# Fitting a nanobody to a Streptomyces cupin

How can a binder cover a surface that mixes hydrophobic side chains with charges of both signs? The site on this cupin domain-containing protein from Streptomyces offers valines and isoleucines alongside arginines and acidic residues. Burying the first group is generally favorable, while burying the second costs hydration unless polar partners compensate.

Target sequence: MADAPRTGGAETPGAETPGGAAPGGPVPRLLCDAQRVAVEAPGPAGVLWCLAESGRQLDANVVRIPPEGRIDTHLEPDLDVLLYVVSGDGTVETEQGRQLLAEGGLLWLPRGSRRSVTAGPDGLAYLTVHRRRPGLQIKNRTGS

Starting nanobody: EVQLVESGGGLVQAGGSLRLSCVASGITEGLYYMAWYRQPPGNERDWVATIIDGATLYADSVKGRFTVSRDNAKNTLYLQMNSLEPEDTATYYCWDARNKIWGQGTLVTVSS

Backbone model:
């Protein structure tokens, strides 16, 4: 029912149920309009949309940083990330220096790199895509 | 399947501290895209803080006083709340952006 973080009222969805395919089958479909999500999603910040398909090999997220907000310096040790700027502008800071982020920009963030992201005065929304994170499925095993 | 259960709320004097917990069940991928929201009595739900991978964002009203953290081994998201003010009185909710699921909330009351 509640699909997104909200600061306001409730919505009533109108949707047609797909037919013909088994649940969870490999059915291509439009997942969202990322530009519309970046503009219309309620709330000032955070993850606005995530890829949540069962069996996916990729993860994808649409993220909004509020005006002049900052994602502090962090390191991703395991995942190469593509970052696509959906709207707004900002900067990315890496060990190699600062680079501008503008709408339509595509940024390569390889695993093991340190980076921070600062939104410009109108905020920044971007799409990230990376390999699906491995699960927390490592069970305790009896040594033998 | 996925459930979020908040705890740690209660009555506290102004200036005090509380730590909220949000225990997630049914999540096998870790707590990477999570947030805290709060709903003051008679008001709409307000964003408090977000954790995205290894980074955090905070609303201006709580910056410097609140800290989000997580323990993926326990499937638990935390909100450490210090220097509490009566304006922090609200029901606090955990949100999982991937599964689009809210917890049921935990009430925090800050008395003057």
């Amino acid at each position: 029912m509640a699909d997104a973080p909200r600061t306001g009222g409730a919505e009533t969805p109108g949707a047609e149920t797909p037919g013909g395919a088994a649940p969870g089958g490999p059915v291509p479909r439009l997942l969202c309009d990322a530009q519309r999500v970046a503009v219309e999603a309620p709330g000032p910040a955070g993850v606005l949309w995530c890829l949540a398909e069962s069996g996916r090999q990729l993860d994808a997220n649409v993220v909004r940083i509020p005006p002049e907000g900052r994602i502090d310096t962090h390191l991703e040790p395991d995942l190469d990330v593509l970052l696509y700027v959906v709207s707004g502008d900002g900067t990315v800071e890496t060990e190699q220096g600062r680079q501008l982020l503008a709408e339509g920009g595509l940024l390569w963030l390889p695993r093991g790199s340190r980076r921070s992201v600062t939104a410009g005065p109108d905020g920044l929304a971007y799409l990230t895509v990376h390999r699906r994170r491995p699960g927390l499925q490592i069970k305790n095993r009896t040594g033998s | 399947e996925v459930q979020l259960v908040e705890s740690g709320g209660g009555l506290v004097q102004a200036g005090g501290s509380l730590r909220l917990s949000c225990v997630a069940s049914g999540i096998t991928e870790g707590l990477y895209y999570m947030a805290w929201y709060r709903q003051p009595p008679g008001n709409e739900r307000d964003w408090v803080a977000t954790i995205i991978d290894g980074a955090t964002l905070y609303a201006d009203s709580v910056k410097g006083r609140f800290t989000v953290s997580r323990d993926n081994a326990k499937n638990t998201l935390y909100l450490q709340m210090n220097s509490l003010e009566p304006e922090d009185t609200a029901t606090y909710y955990c949100w999982d952006a991937r599964n689009k699921i809210w917890g049921q909330g935990t009430l925090v009351t800050v008395s003057s």

All structures and binding verdicts here come from computation, and none has been checked by experiment. Numbering is sequential along each chain, without an antibody numbering scheme. Each mutant is made from, and compared with, the working design, the best so far.

## The three binding loops

Gly30Trp/Lys100Phe is predicted to bind far worse than the starting nanobody. In CDR1, Trp30 only grazes target Leu136, as glycine did. In CDR3, Phe100 settles against target Pro5 and Arg6, where lysine skimmed nearby residues, and the binder moves. The added aromatic contact does not explain the loss.

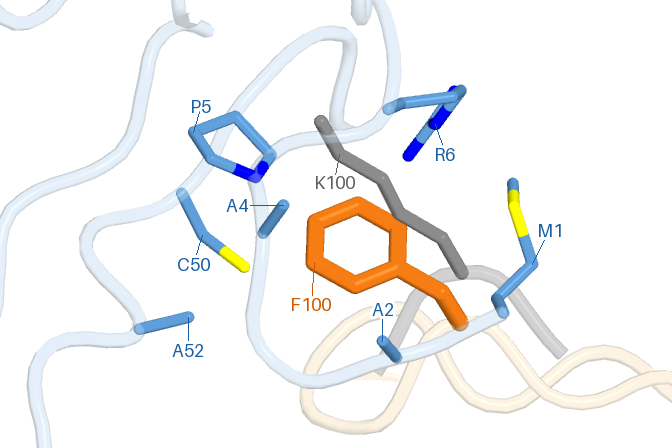
Lys100Phe near target Pro5 and Arg6, with the old side chain gray, the new one orange and target residues blue. In every panel, a dashed line is a polar contact in that particular model; the text goes by what most predictions agree on, which may be fewer bonds.

Thr56Met/Ala97Pro is a better predicted binder and becomes the working design. Met56 in CDR2 remains peripheral, brushing target Arg70, Ile71 and Asp72. Pro97 keeps alanine's contact with target Val47 and adds Cys50. A rigid, nonpolar ring plausibly suits this patch, though either substitution could be responsible.

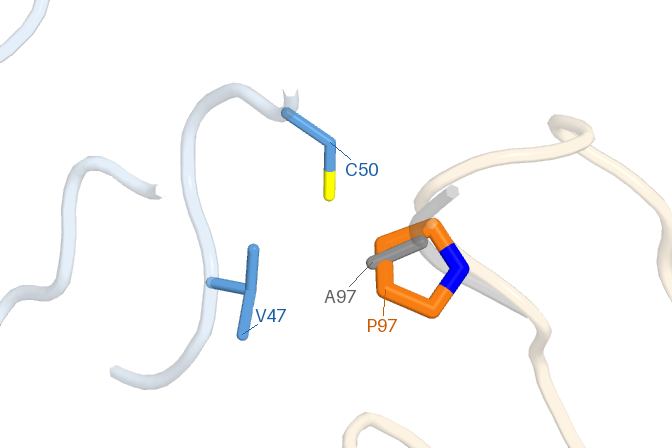
Ala97Pro beside target Val47 and Cys50.

Gly30Arg/Ile52Met/Trp95Ile underperforms severely in silico. Previously, Ile52 rested on target Val63, Trp95 grazed target Ala4, and Gly30 had no stable partner. The mutant cannot be placed reliably, so its contacts offer no explanation.

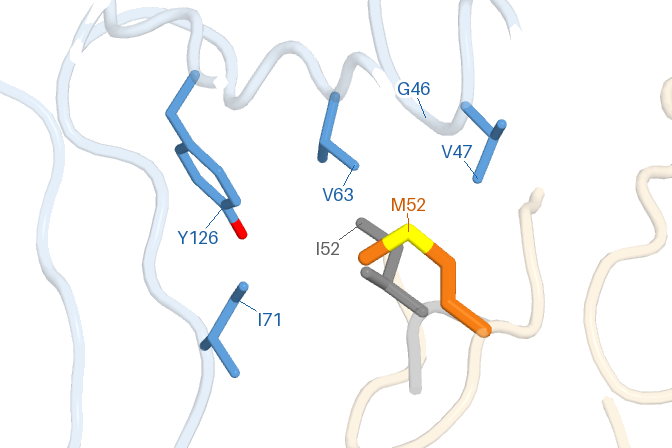
Ile52Met with target Val47, Val63 and Ile71.

## CDR2 and the strands around target His74

Ala55Gly/Met56Tyr outperforms the working design in silico and replaces it. Gly55 gives up alanine's close contact with target His74, while Tyr56 forms a backbone-to-backbone hydrogen bond with target Asp72, which methionine merely brushed. The binder repositions, bringing its Leu57 against target Arg70 but taking Pro97 off Cys50. Glycine may let the loop settle differently.

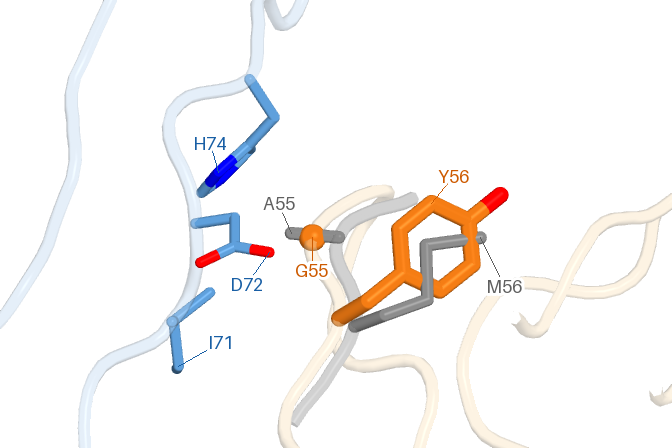
Met56Tyr and Ala55Gly near target Ile71, Asp72 and His74.

Asp53Gly/Gly54Arg/Lys100Arg is predicted to bind better and is carried forward. Losing Asp53 sacrifices salt bridges to target Arg115 and Arg133 but removes an acid from beside target Glu76. Arg54, replacing a glycine that skimmed His74, lies along target Glu76 and Pro77 and pairs with Glu76 and Asp78, despite nearby Arg133. Position 100 has no lasting contact either way. As the binder adjusts, Pro97 regains Cys50 and Tyr56 loses its backbone bond. Better charge matching is a plausible, unisolated cause.

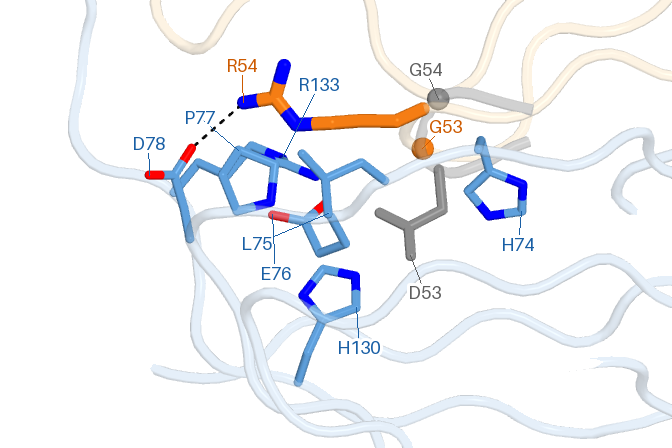
Gly54Arg and Asp53Gly with target Glu76, Pro77, Asp78 and Arg133.

Arg54Glu/Gly55Tyr/Pro97Ala is a much poorer predicted binder. Glu54 replaces salt bridges with likely repulsion from target Glu76. Tyr55 presses against target Ile71 and His74, which glycine only skimmed, and Ala97 loses target Cys50. Charge, bulk and lost contact could all contribute to the result.

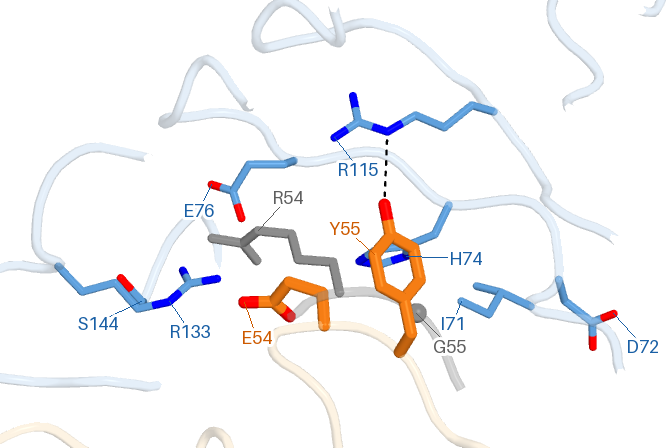
Arg54Glu and Gly55Tyr near target Ile71, His74 and Glu76.

## The hydrophobic surface and its polar borders

Gly30Ile/Leu57Val/Pro97Ile is predicted to bind much worse. Leu57 spanned target Ile65, Pro66, Arg70 and Ile71, whereas the shorter valine retains only Arg70. Ile97 loses target Cys50, Ile30 finds no stable partner, and the displaced binder loses Thr28's backbone bond to target Leu136. Shape seems to matter even among nonpolar residues.

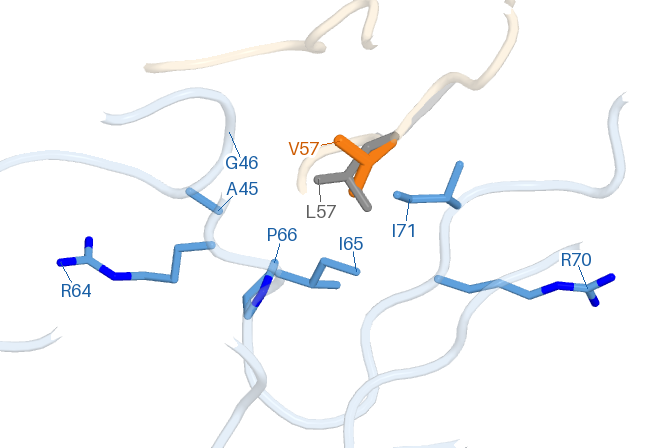
Leu57Val with target Ile65, Pro66, Arg70 and Ile71.

Thr28Gln/Tyr33Asp/Ile52Val performs about equally in silico and is not adopted. Gln28 preserves the bond to target Leu136, which needs only backbone atoms. Asp33 retains tyrosine's contact with target Val47 and hydrogen bond to Asn61, but loses His130. Val52 still covers target Val63 and Ile71, so much of the original arrangement survives.

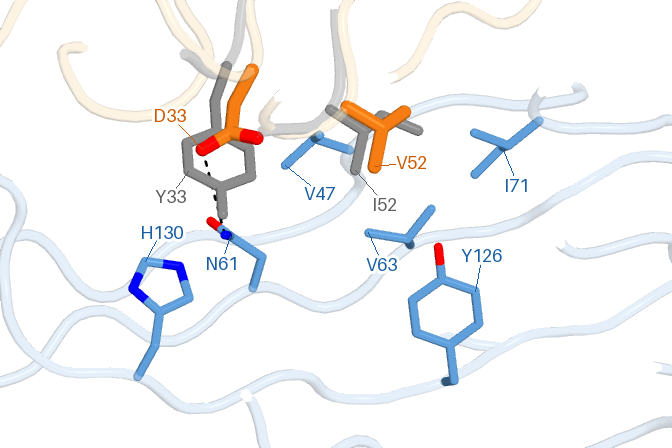
Tyr33Asp and Ile52Val among target Val47, Asn61, Val63, Ile71 and His130.

## CDR2 from the acidic edge to the isoleucines

Arg54Gly/Gly55Ala/Tyr56Thr is a poorer predicted binder. Gly54 trades the salt bridges for a backbone hydrogen bond to target Glu76, Ala55 leans on target His74, and Thr56 stays marginal. Binder Tyr33 also loses its bond to target Asn61. Moving the glycine may alter the loop's preferred shape.

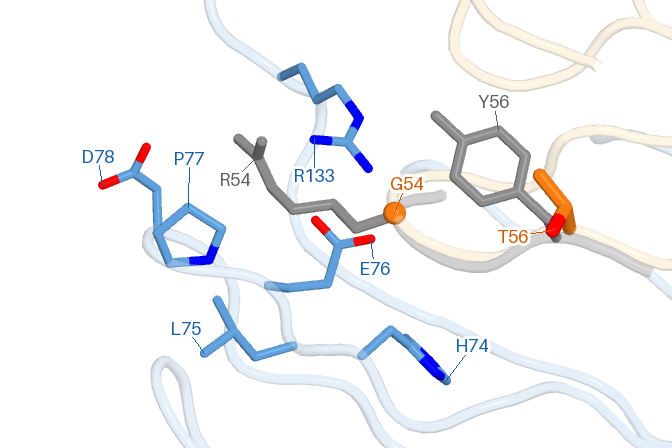
Arg54Gly and Tyr56Thr, with target His74, Glu76 and Asp78.

Gly53Leu/Leu57Arg is predicted to bind far worse, and no dependable binding geometry emerges. Leucine adds bulk where glycine just reached target Arg133. Arginine puts a charge where Leu57 covered a largely nonpolar patch bordered by target Arg70. Either could be disruptive.

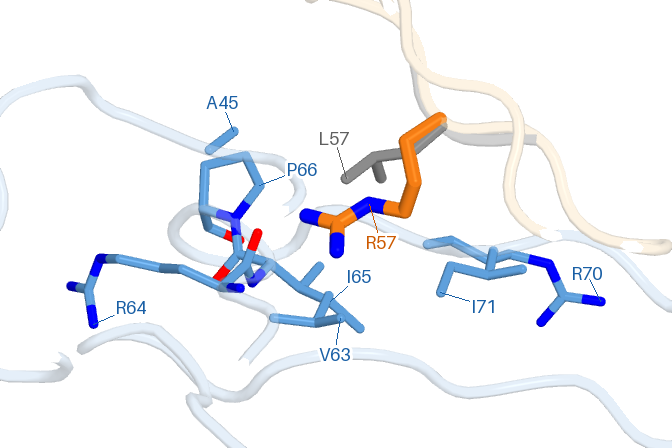
Leu57Arg, overlaid on the working design's pose, near target Ile65, Pro66, Arg70 and Ile71.

## CDR1 and the charged rim

Tyr33Glu/Tyr56Glu leaves predicted binding essentially unchanged, and the working design stays. Glu33 still contacts target Val47 and Asn61 but lacks tyrosine's hydrogen bonds to Asn61 and His130. Glu56 touches the target as lightly as tyrosine did. Neither ring appears essential.

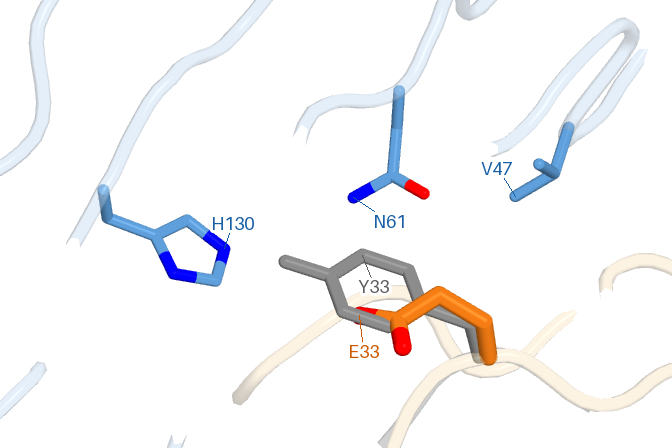
Tyr33Glu beside target Val47, Asn61 and His130.

Thr28Leu/Arg54His is a comparable predicted binder and is not retained. Leu28 keeps the backbone bond to target Leu136. His54 rests against target His74 and Pro77 and hydrogen-bonds to Glu76, so this acidic edge apparently accepts a partner without salt bridges.

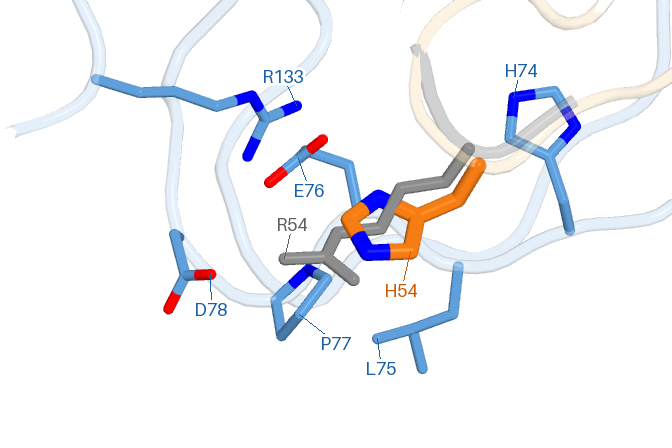
Arg54His with target His74, Glu76 and Pro77.

Thr28Glu/Tyr32Ser/Arg54Gly underperforms in silico. The binder shifts, and Glu28 lacks the backbone bond to target Leu136. Ser32 hydrogen-bonds to target Arg133, against which tyrosine had rested, while Gly54 loses arginine's contacts and only grazes target His74. The new bond seemingly cannot offset these losses.

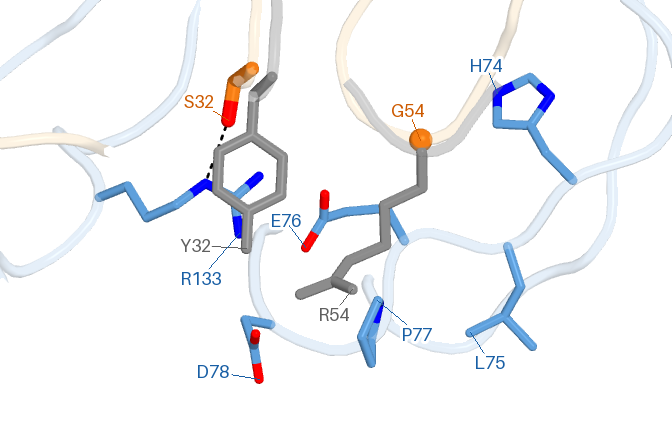
Arg54Gly and Tyr32Ser near target His74, Glu76 and Arg133.

## The central strands and their flanks

Ile52Phe/Leu57Pro is a far poorer predicted binder. Phe52 keeps target Val63, leaves Ile71, and reaches Val47, Asn61, Tyr126 and Thr128. Pro57 retains only target Ile71 from leucine's patch and removes a backbone hydrogen-bond donor. The broader aromatic footprint either fails to compensate or adds crowding.

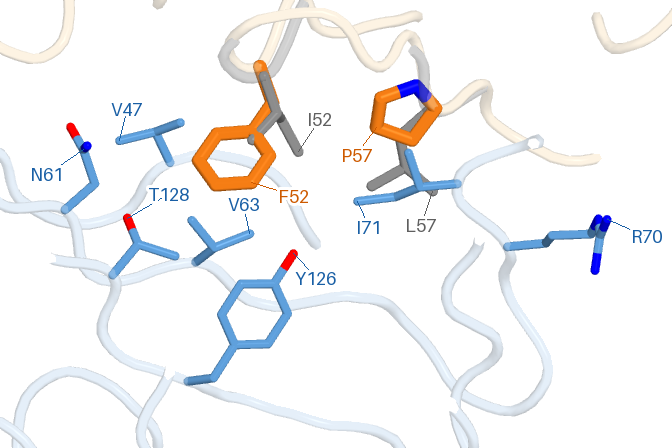
Ile52Phe and Leu57Pro with target Val63, Ile71, Tyr126 and Thr128.

Leu57Val/Arg98Tyr is predicted to bind much worse. Val57 misses target Ile65 and Pro66 as the binder moves. Tyr98 retains arginine's contacts with target Cys50, Ala52 and Arg56 and hydrogen-bonds to Asn61, but loses the Asp59 salt bridge and the bond to Leu51's backbone. Since Val57 also appeared in an earlier weak mutant, arginine's contribution remains uncertain.

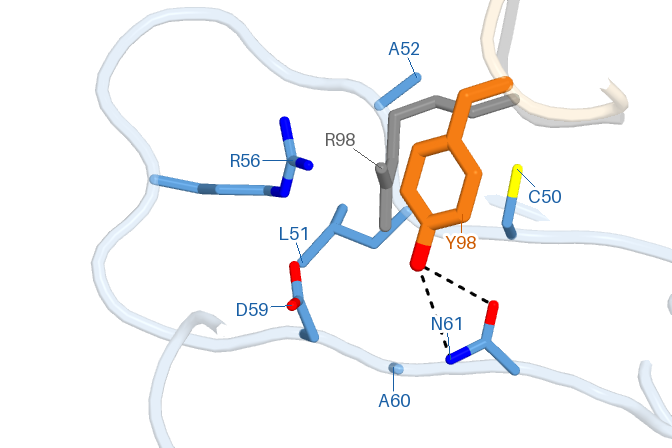
Arg98Tyr among target Cys50, Leu51, Arg56, Asp59 and Asn61.

Thr28Ile/Arg54Ala is predicted to bind about as well, without displacing the working design. Ile28 maintains the backbone bond to target Leu136, and Ala54 simply touches target Glu76. The salt bridges therefore look dispensable, and the earlier gain with Arg54 may owe something to removing Asp53 or Gly54.

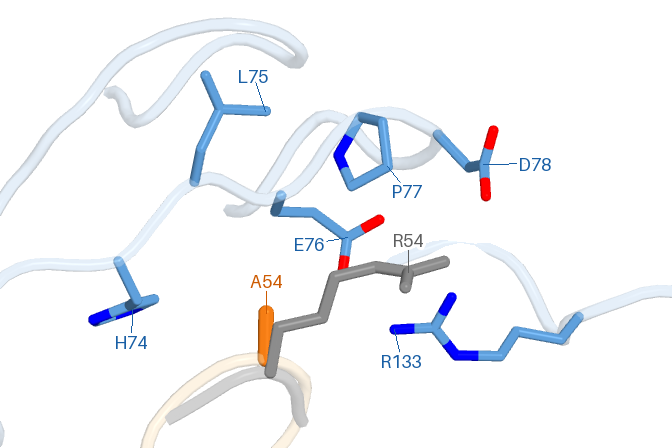
Arg54Ala beside target Glu76, Pro77 and Asp78.

Tyr33Ser/Thr50Met/Leu57Ile is a poorer predicted binder. Ser33 loses tyrosine's hydrogen bonds and scarcely reaches target Val47. Met50 adds target Ala45 to threonine's Gly46 contact. Ile57 meets target Gly69 and Arg70 but leaves Ile65, Pro66 and Ile71, suggesting that even leucine's isomer fits differently, although the whole binder also shifts.

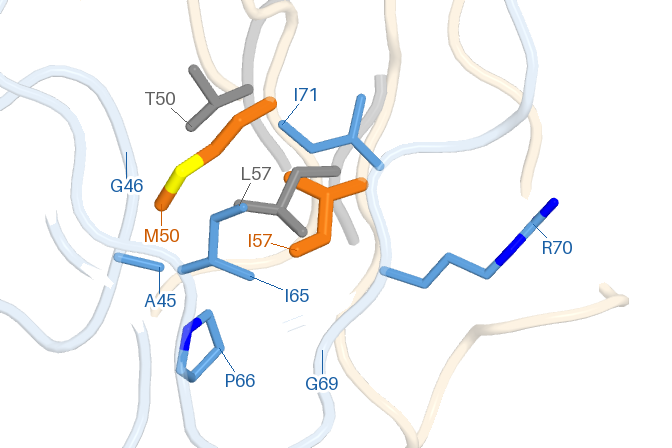
Leu57Ile and Thr50Met near target Ala45, Gly46, Gly69 and Arg70.

## What the target asks of a binder

The best design carries Asp53Gly/Gly54Arg/Ala55Gly/Thr56Tyr/Ala97Pro/Lys100Arg. It is predicted to bind far better than the start, with a confidently modelled interface.

Final sequence: EVQLVESGGGLVQAGGSLRLSCVASGITEGLYYMAWYRQPPGNERDWVATIIGRGYLYADSVKGRFTVSRDNAKNTLYLQMNSLEPEDTATYYCWDPRNRIWGQGTLVTVSS

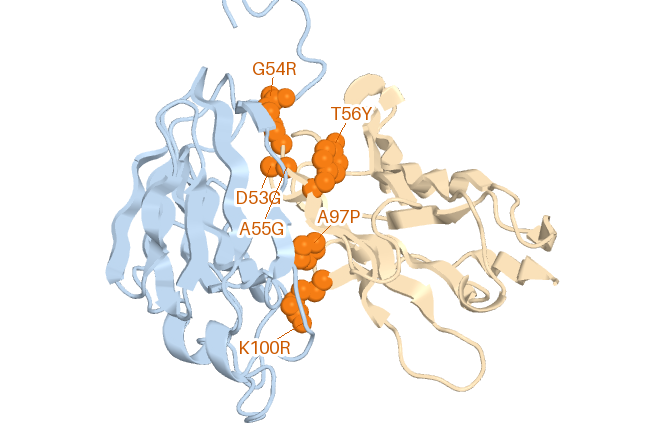
The final complex, with the target pale blue, the binder pale orange and side chains that differ from the start as orange spheres.

Because substitutions came in groups, the preferences for individual positions are inferences. The predictions favor well-fitted nonpolar side chains: Leu57 across target Ile65, Pro66, Arg70 and Ile71; isoleucine or valine at binder position 52 on target Val63 and Ile71; and Pro97 on target Val47 and Cys50.

Around these, they favor retaining binder Arg98 opposite target Asp59, Glu29 opposite target Arg56 and Arg132, and Tyr32 against target Arg133. Binder position 28 accepts several side chains that preserve its backbone bond to target Leu136. Position 33 accepts tyrosine or an acid long enough to reach target Val47 and Asn61. Position 54 accepts arginine, histidine or alanine beside target Glu76, with glycines on either side.

The predictions argue against replacing binder Leu57, placing glutamate or glycine at 54, and adding bulk at 30, 52, 53 or 55.